Designing a minibinder against an HPr family phosphocarrier protein

The binder covers a largely helical face of its target, an HPr family phosphocarrier protein from Acetobacteraceae. This surface combines a hydrophobic patch, rich in methionine, with a short loop and an acidic edge. The binder has 68 residues and lays two helices against it.

Target sequence: MSQDLFVRELRIVNRLGLHARAAAKLVTTAEGYEAETTVERAGNVVSALSIMGLMMLGAGEGETILVRSHGQQAREALEAVVALISDGFGERD

Starting binder: MEEEEKKGETKEERRKRLKKKRIERWTSELMLLSEMRKEAKENGGVDKREFIEDIIEDLEEILDALEQ

Predicted structure:
Amino acid sequence: MSQDLFVRELRIVNRLGLHARAAAKLVTTAEGYEAETTVERAGNVVSALSIMGLMMLGAGEGETILVRSHGQQAREALEAVVALISDGFGERD
Amino acid sequence: MEEEEKKGETKEERRKRLKKKRIERWTSELMLLSEMRKEAKENGGVDKREFIEDIIEDLEEILDALEQ
Repeated sequence: MSQDLFVRELRIVNRLGLHARAAAKLVTTAEGYEAETTVERAGNVVSALSIMGLMMLGAGEGETILVRSHGQQAREALEAVVALISDGFGERD
Repeated sequence: MEEEEKKGETKEERRKRLKKKRIERWTSELMLLSEMRKEAKENGGVDKREFIEDIIEDLEEILDALEQ
């Protein structure tokens, strides 16, 4: 039973933003946790498991997104997703 | 119950299960994108059609890579 909600506000730091490869990494990261993680941009909320939803957000470099996680592993899930995003999805400029 | 659903699953079995769900989910999303492409063609929005087409192409490439 999920009782914990964790939230972080982040800026996109990689040049290509939340494009296909970045979105795939985000999905793969989030799916490994027993938690429900969402990403919000400009009022649009999508599941971190939906690669279509993530790419359609259109989150580019310098734009702000809100990441939320709730569930048994919500803290771990959020920390992992935050680390991925803060690292620019492992992309060189 | 719920413990039986997780009982006996190795890390490798879990990875295969998650990958299978991922492929199913992303394949379904590709179908939805194809429908959105049809609607964008009817609306005459060039920028919207190109945005959707780019996403379709990228998702197709990702799905192809997963099968290798």

All structures and binding effects described here are model predictions, and none is an experimental measurement. Every substitution is made in the binder, on the running best, which is initially the starting design.

Variant 1. E4K changes a loop glutamate with no steady target contact, and D58G replaces a helix 2 aspartate that rests against target Ala20. Predicted binding falls far below that of the running best. Lys4 only grazes target Glu34, and Gly58 hardly reaches Ala20. Binder Arg14 also loses its hydrogen bond to the backbone of target Gly32, and binder Arg25 its packing against target Leu49. This variant alone cannot separate the two substitutions.

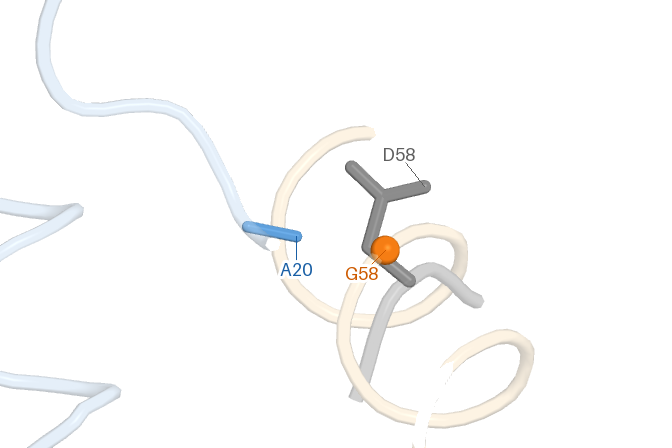
D58G beside target Ala20, with the old side chain in gray, the new residue in orange and the target in blue. Each close-up shows one of several predicted models, with close polar atoms joined by dashes; the discussion ignores those that don't recur across predictions.

Variant 2. K6G alters a loop lysine that makes no lasting contact, while L59F enlarges a helix 2 leucine that packs against target Ile51. The double mutant should bind much less avidly than the running best. The model cannot place it reliably on the target, and either change could be responsible.

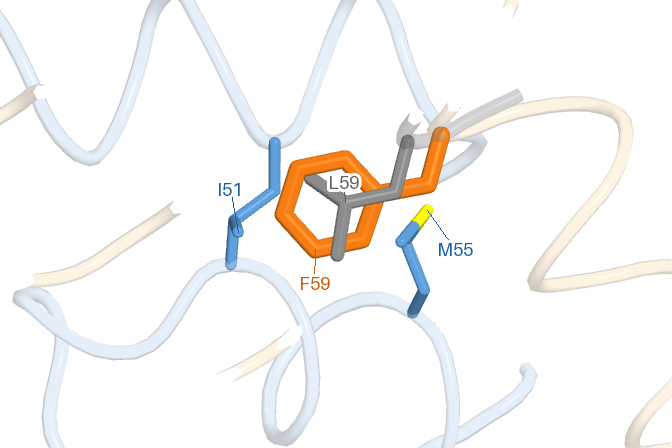
L59F with target Ile51 and Met55.

Variant 3. L59F is now made alone, again replacing the leucine that touches target Ile51. Its predicted binding trails the running best by a wide margin, with no dependable binding mode. This substitution is thus enough to explain the previous result. A rigid aromatic ring probably does not fit the space that leucine fills.

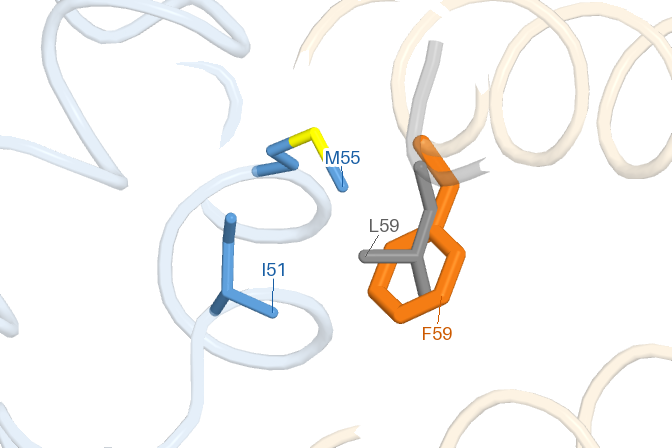
The single substitution L59F near target Ile51 and Met55.

Variant 4. D58G by itself removes the side chain lying against target Ala20. The binder is expected to bind far less tightly, and its position becomes uncertain. Glycine offers little packing surface and tends to destabilize helices, so both the contact and helix 2 may suffer.

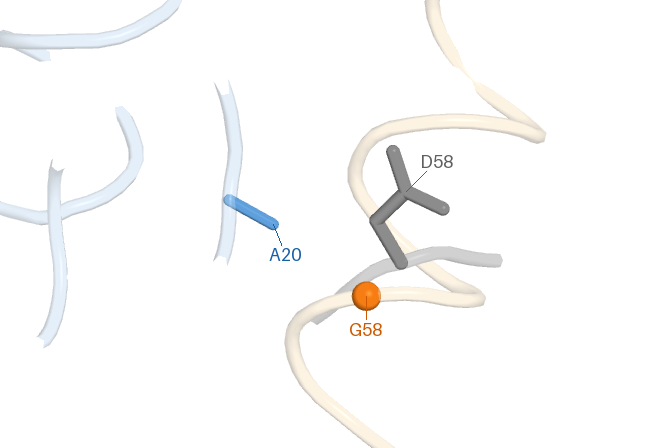
The single substitution D58G next to target Ala20.

Variant 5. M36I in helix 1 and F51M in helix 2 change two residues that both pack against target Met56. Computed binding drops sharply, and no convincing complex emerges. Both replacements are hydrophobic, which suggests that shape matters here as well, although the blame cannot be assigned to either one.

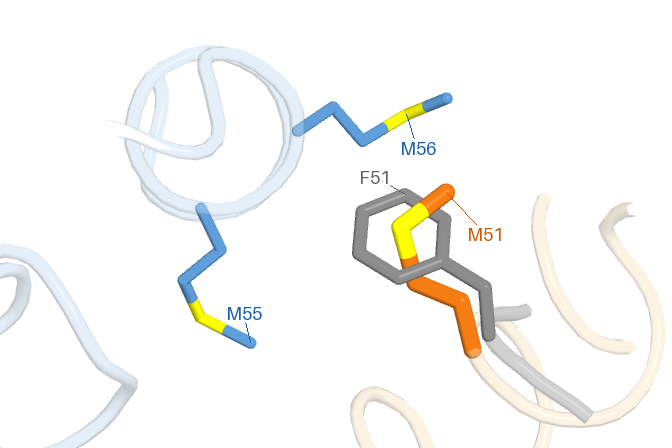
F51M with target Met55 and Met56.

Variant 6. R22N replaces a helix 1 arginine that forms a salt bridge with target Glu31. This mutant should bind much less avidly than the running best, and the model finds no secure placement for it. Asparagine is short and neutral, so the likely cause is loss of the charge pair.

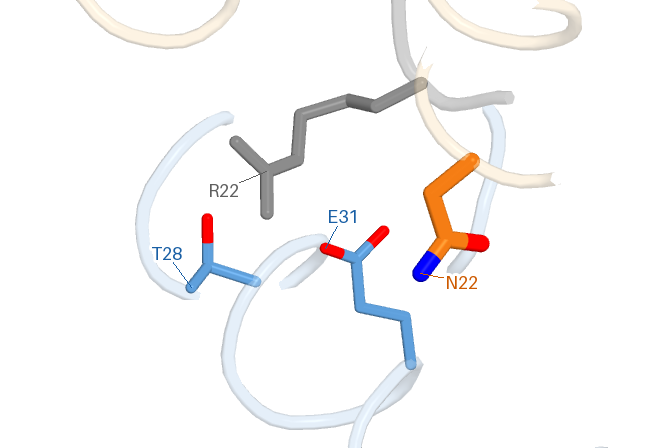
R22N near target Thr28 and Glu31.

Variant 7. I55M changes a helix 2 isoleucine that packs against target Met55 and Met56. Its predicted binding surpasses that of the running best. The binder's new methionine touches the same two residues, so the contacts alone do not explain the gain. A flexible, unbranched chain may settle more easily against them, and methionine also suits a helix better than isoleucine does. I55M is carried forward.

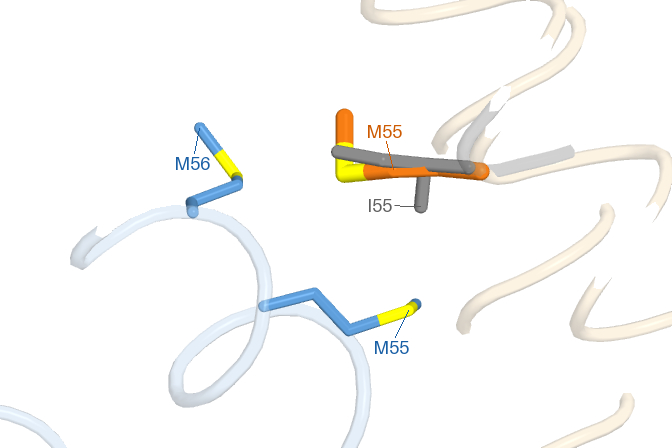
Binder substitution I55M against target Met55 and Met56.

Variant 8. L33I exchanges a helix 1 leucine, which contacts target Met52, for its isomer. The binder is expected to bind far less tightly. Ile33 still touches Met52, but neighboring binder Leu32 no longer does. Branching close to the backbone may disturb the way the helix meets this methionine.

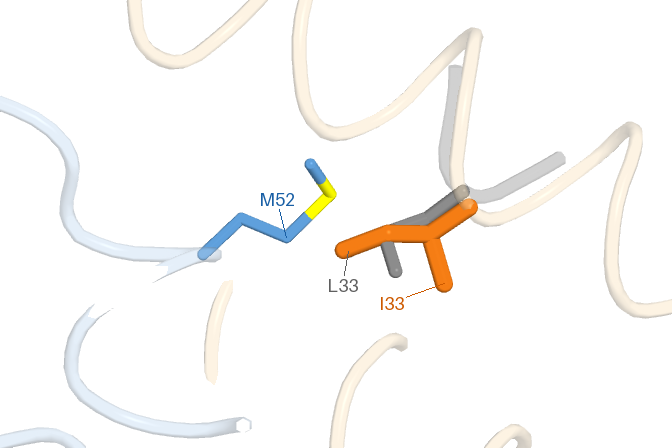
L33I beside target Met52.

Variant 9. E5D shortens a loop glutamate that lies near the like charge of target Glu34. Predicted binding is essentially level with the running best. Asp5 has no persistent target contact, so any repulsion it relieves was probably minor. The substitution is not kept.

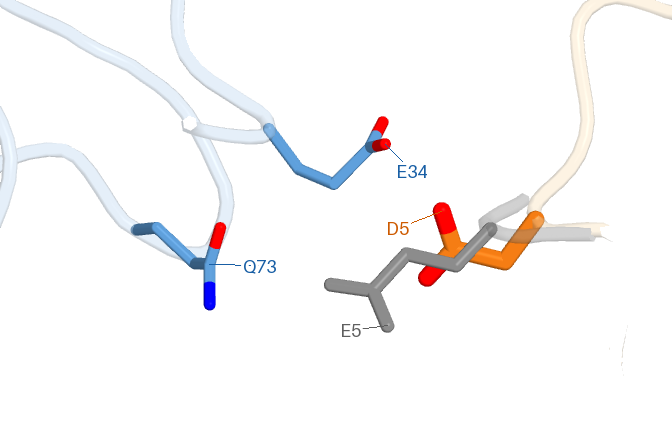
E5D with target Glu34 and Gln73.

Variant 10. E5I changes the same loop glutamate, and E29L replaces a glutamate in helix 1. Binder Glu29 hydrogen bonds to target Ser50 and to the backbone of Ile51 and Met52, and it packs against Ser50 and Met52. The mutant should bind much less avidly than the running best, and it cannot be docked with confidence. Leucine's side chain forms no hydrogen bonds, making E29L the likelier cause, though the two changes are not separated.

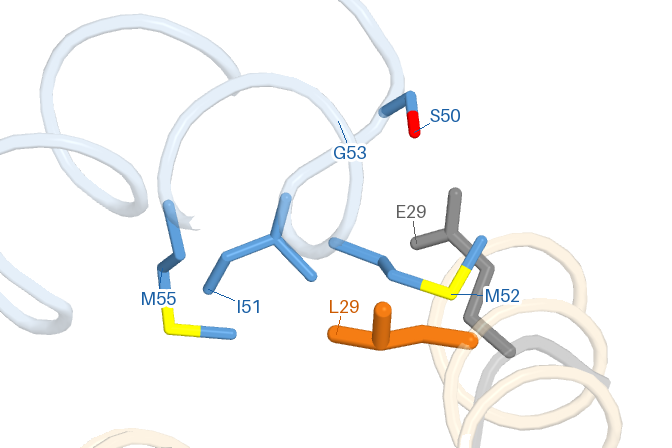
E29L, with the variant superimposed on the earlier design's pose, near target Ser50, Ile51, Met52, Gly53 and Met55.

Variant 11. L32M changes a leucine touching target Met52, and M55N replaces the binder methionine that lies against target Met55 and Met56. Modelled binding falls well behind the running best, with no reliable arrangement of the two proteins. A short polar asparagine plausibly suits this hydrophobic patch poorly, but L32M may also contribute.

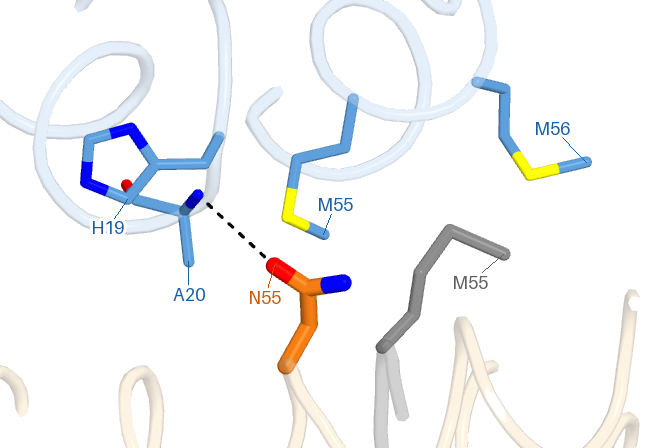
Binder substitution M55N with target His19, Ala20, Met55 and Met56.

Variant 12. K19L replaces a helix 1 lysine without steady target contact, and W26F shrinks a tryptophan that packs against target Ala24, Val27 and Ile51. The binder is expected to bind more tightly. Leu19 stays clear of the target, while Phe26 keeps Val27 and Ile51 but gives up Ala24. Binder Ile62 now reaches Ala24, and binder Arg22 gains packing against target Thr28 and Glu31. The smaller ring may let the helices sit closer, although an indirect effect of Leu19 cannot be excluded. Both substitutions join the running best.

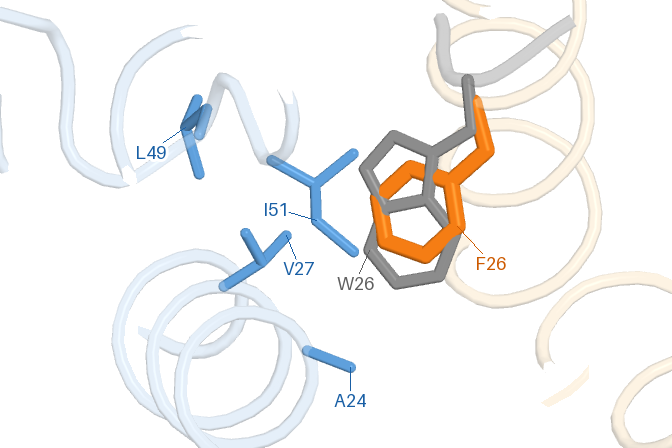
W26F among target Ala24, Val27, Leu49 and Ile51.

Variant 13. E3P and E4K alter two loop glutamates, neither in steady contact with the target. Computed binding is about unchanged. Pro3 brushes target Glu34, and Lys4 packs against it and hydrogen bonds to it through the backbone. Such exposed contacts from a loop may be worth little, and neither substitution is retained.

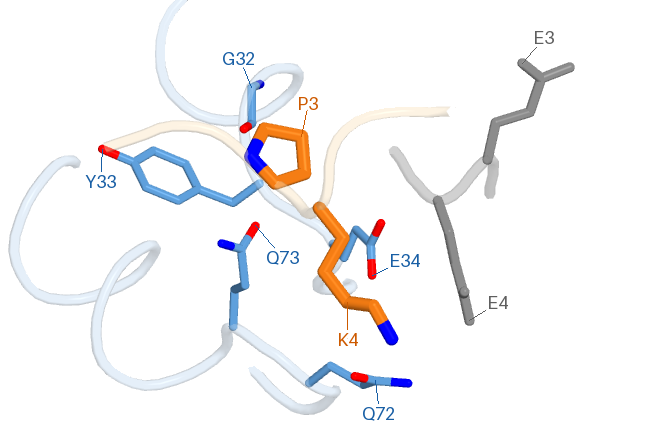
E3P and E4K, with the old binder superimposed on the new pose, near target Gly32, Tyr33, Glu34, Gln72 and Gln73.

Variant 14. E4K, at that same loop position, is paired with L32M, which replaces a leucine contacting target Met52. The mutant should bind about as well as the running best. Lys4 scarcely touches target Glu34, and Met32 preserves the packing on Met52. This apparent tolerance points to M55N as the main problem in variant 11. The running best is unchanged.

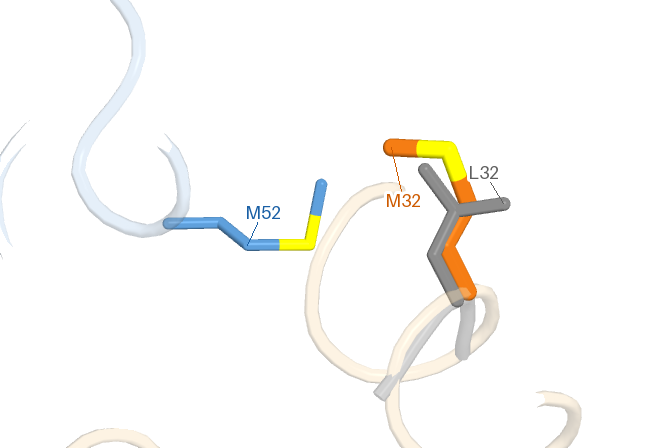
L32M against target Met52.

Variant 15. E29Q puts an amide in place of the carboxylate that hydrogen bonds to target Ser50 and the backbone of Ile51 and Met52. Predicted binding trails the running best by far, and no trustworthy complex is found. Glutamine is nearly the same size as glutamate, so the site probably needs a negative charge and two acceptor oxygens facing the backbone NH groups. That would also account for variant 10.

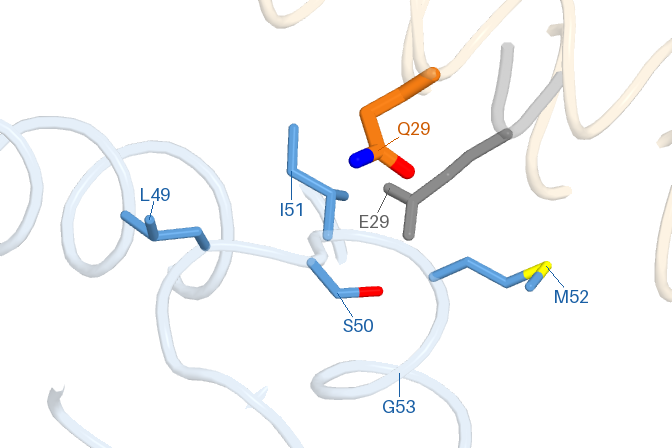
E29Q beside target Leu49, Ser50, Ile51, Met52 and Gly53.

Variant 16. E4K is combined with K21N in helix 1, and neither original residue contacts the target steadily. The binder is expected to bind roughly as tightly as before. Lys4 packs against target Glu34, while Asn21 makes no lasting contact. Both positions seem peripheral, and the substitutions are not adopted.

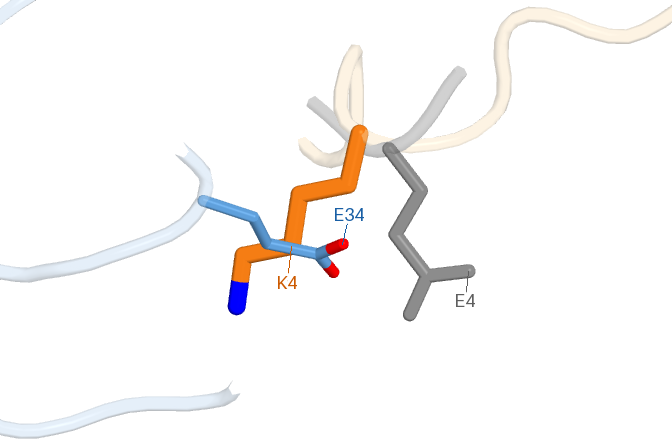
E4K next to target Glu34.

The best design overall is variant 12, which carries K19L, W26F and I55M. Its interface is modelled with confidence, and it is predicted to bind far better than the starting design.

Final binder: MEEEEKKGETKEERRKRLLKKRIERFTSELMLLSEMRKEAKENGGVDKREFIEDMIEDLEEILDALEQ

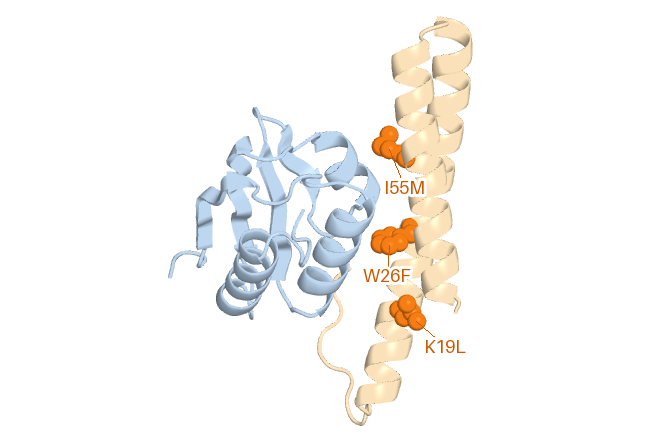
The final complex, with the target in pale blue, the binder in pale orange and the side chains that differ from the start as orange spheres.

For this target, the predictions favor two polar anchors beside a closely fitted hydrophobic surface. The anchors are binder Glu29, whose carboxylate engages target Ser50 and the adjoining backbone, and binder Arg22, paired with target Glu31. Against the target's methionines, the binder does well with Met55, Leu33, and leucine or methionine at position 32, and Met36 and Phe51 are best left together as they are. Binder Leu59 and Phe26, the latter tested only alongside Leu19, cover target Ile51, while binder Asp58 and Ile62 rest against target Ala20.

The predictions argue against neutralizing either anchor, and against isoleucine at binder position 33, glycine at 58, phenylalanine at 59 and, probably, a short polar residue at 55. Changes in the binder's N-terminal loop bring no clear predicted gain, even when they add contacts.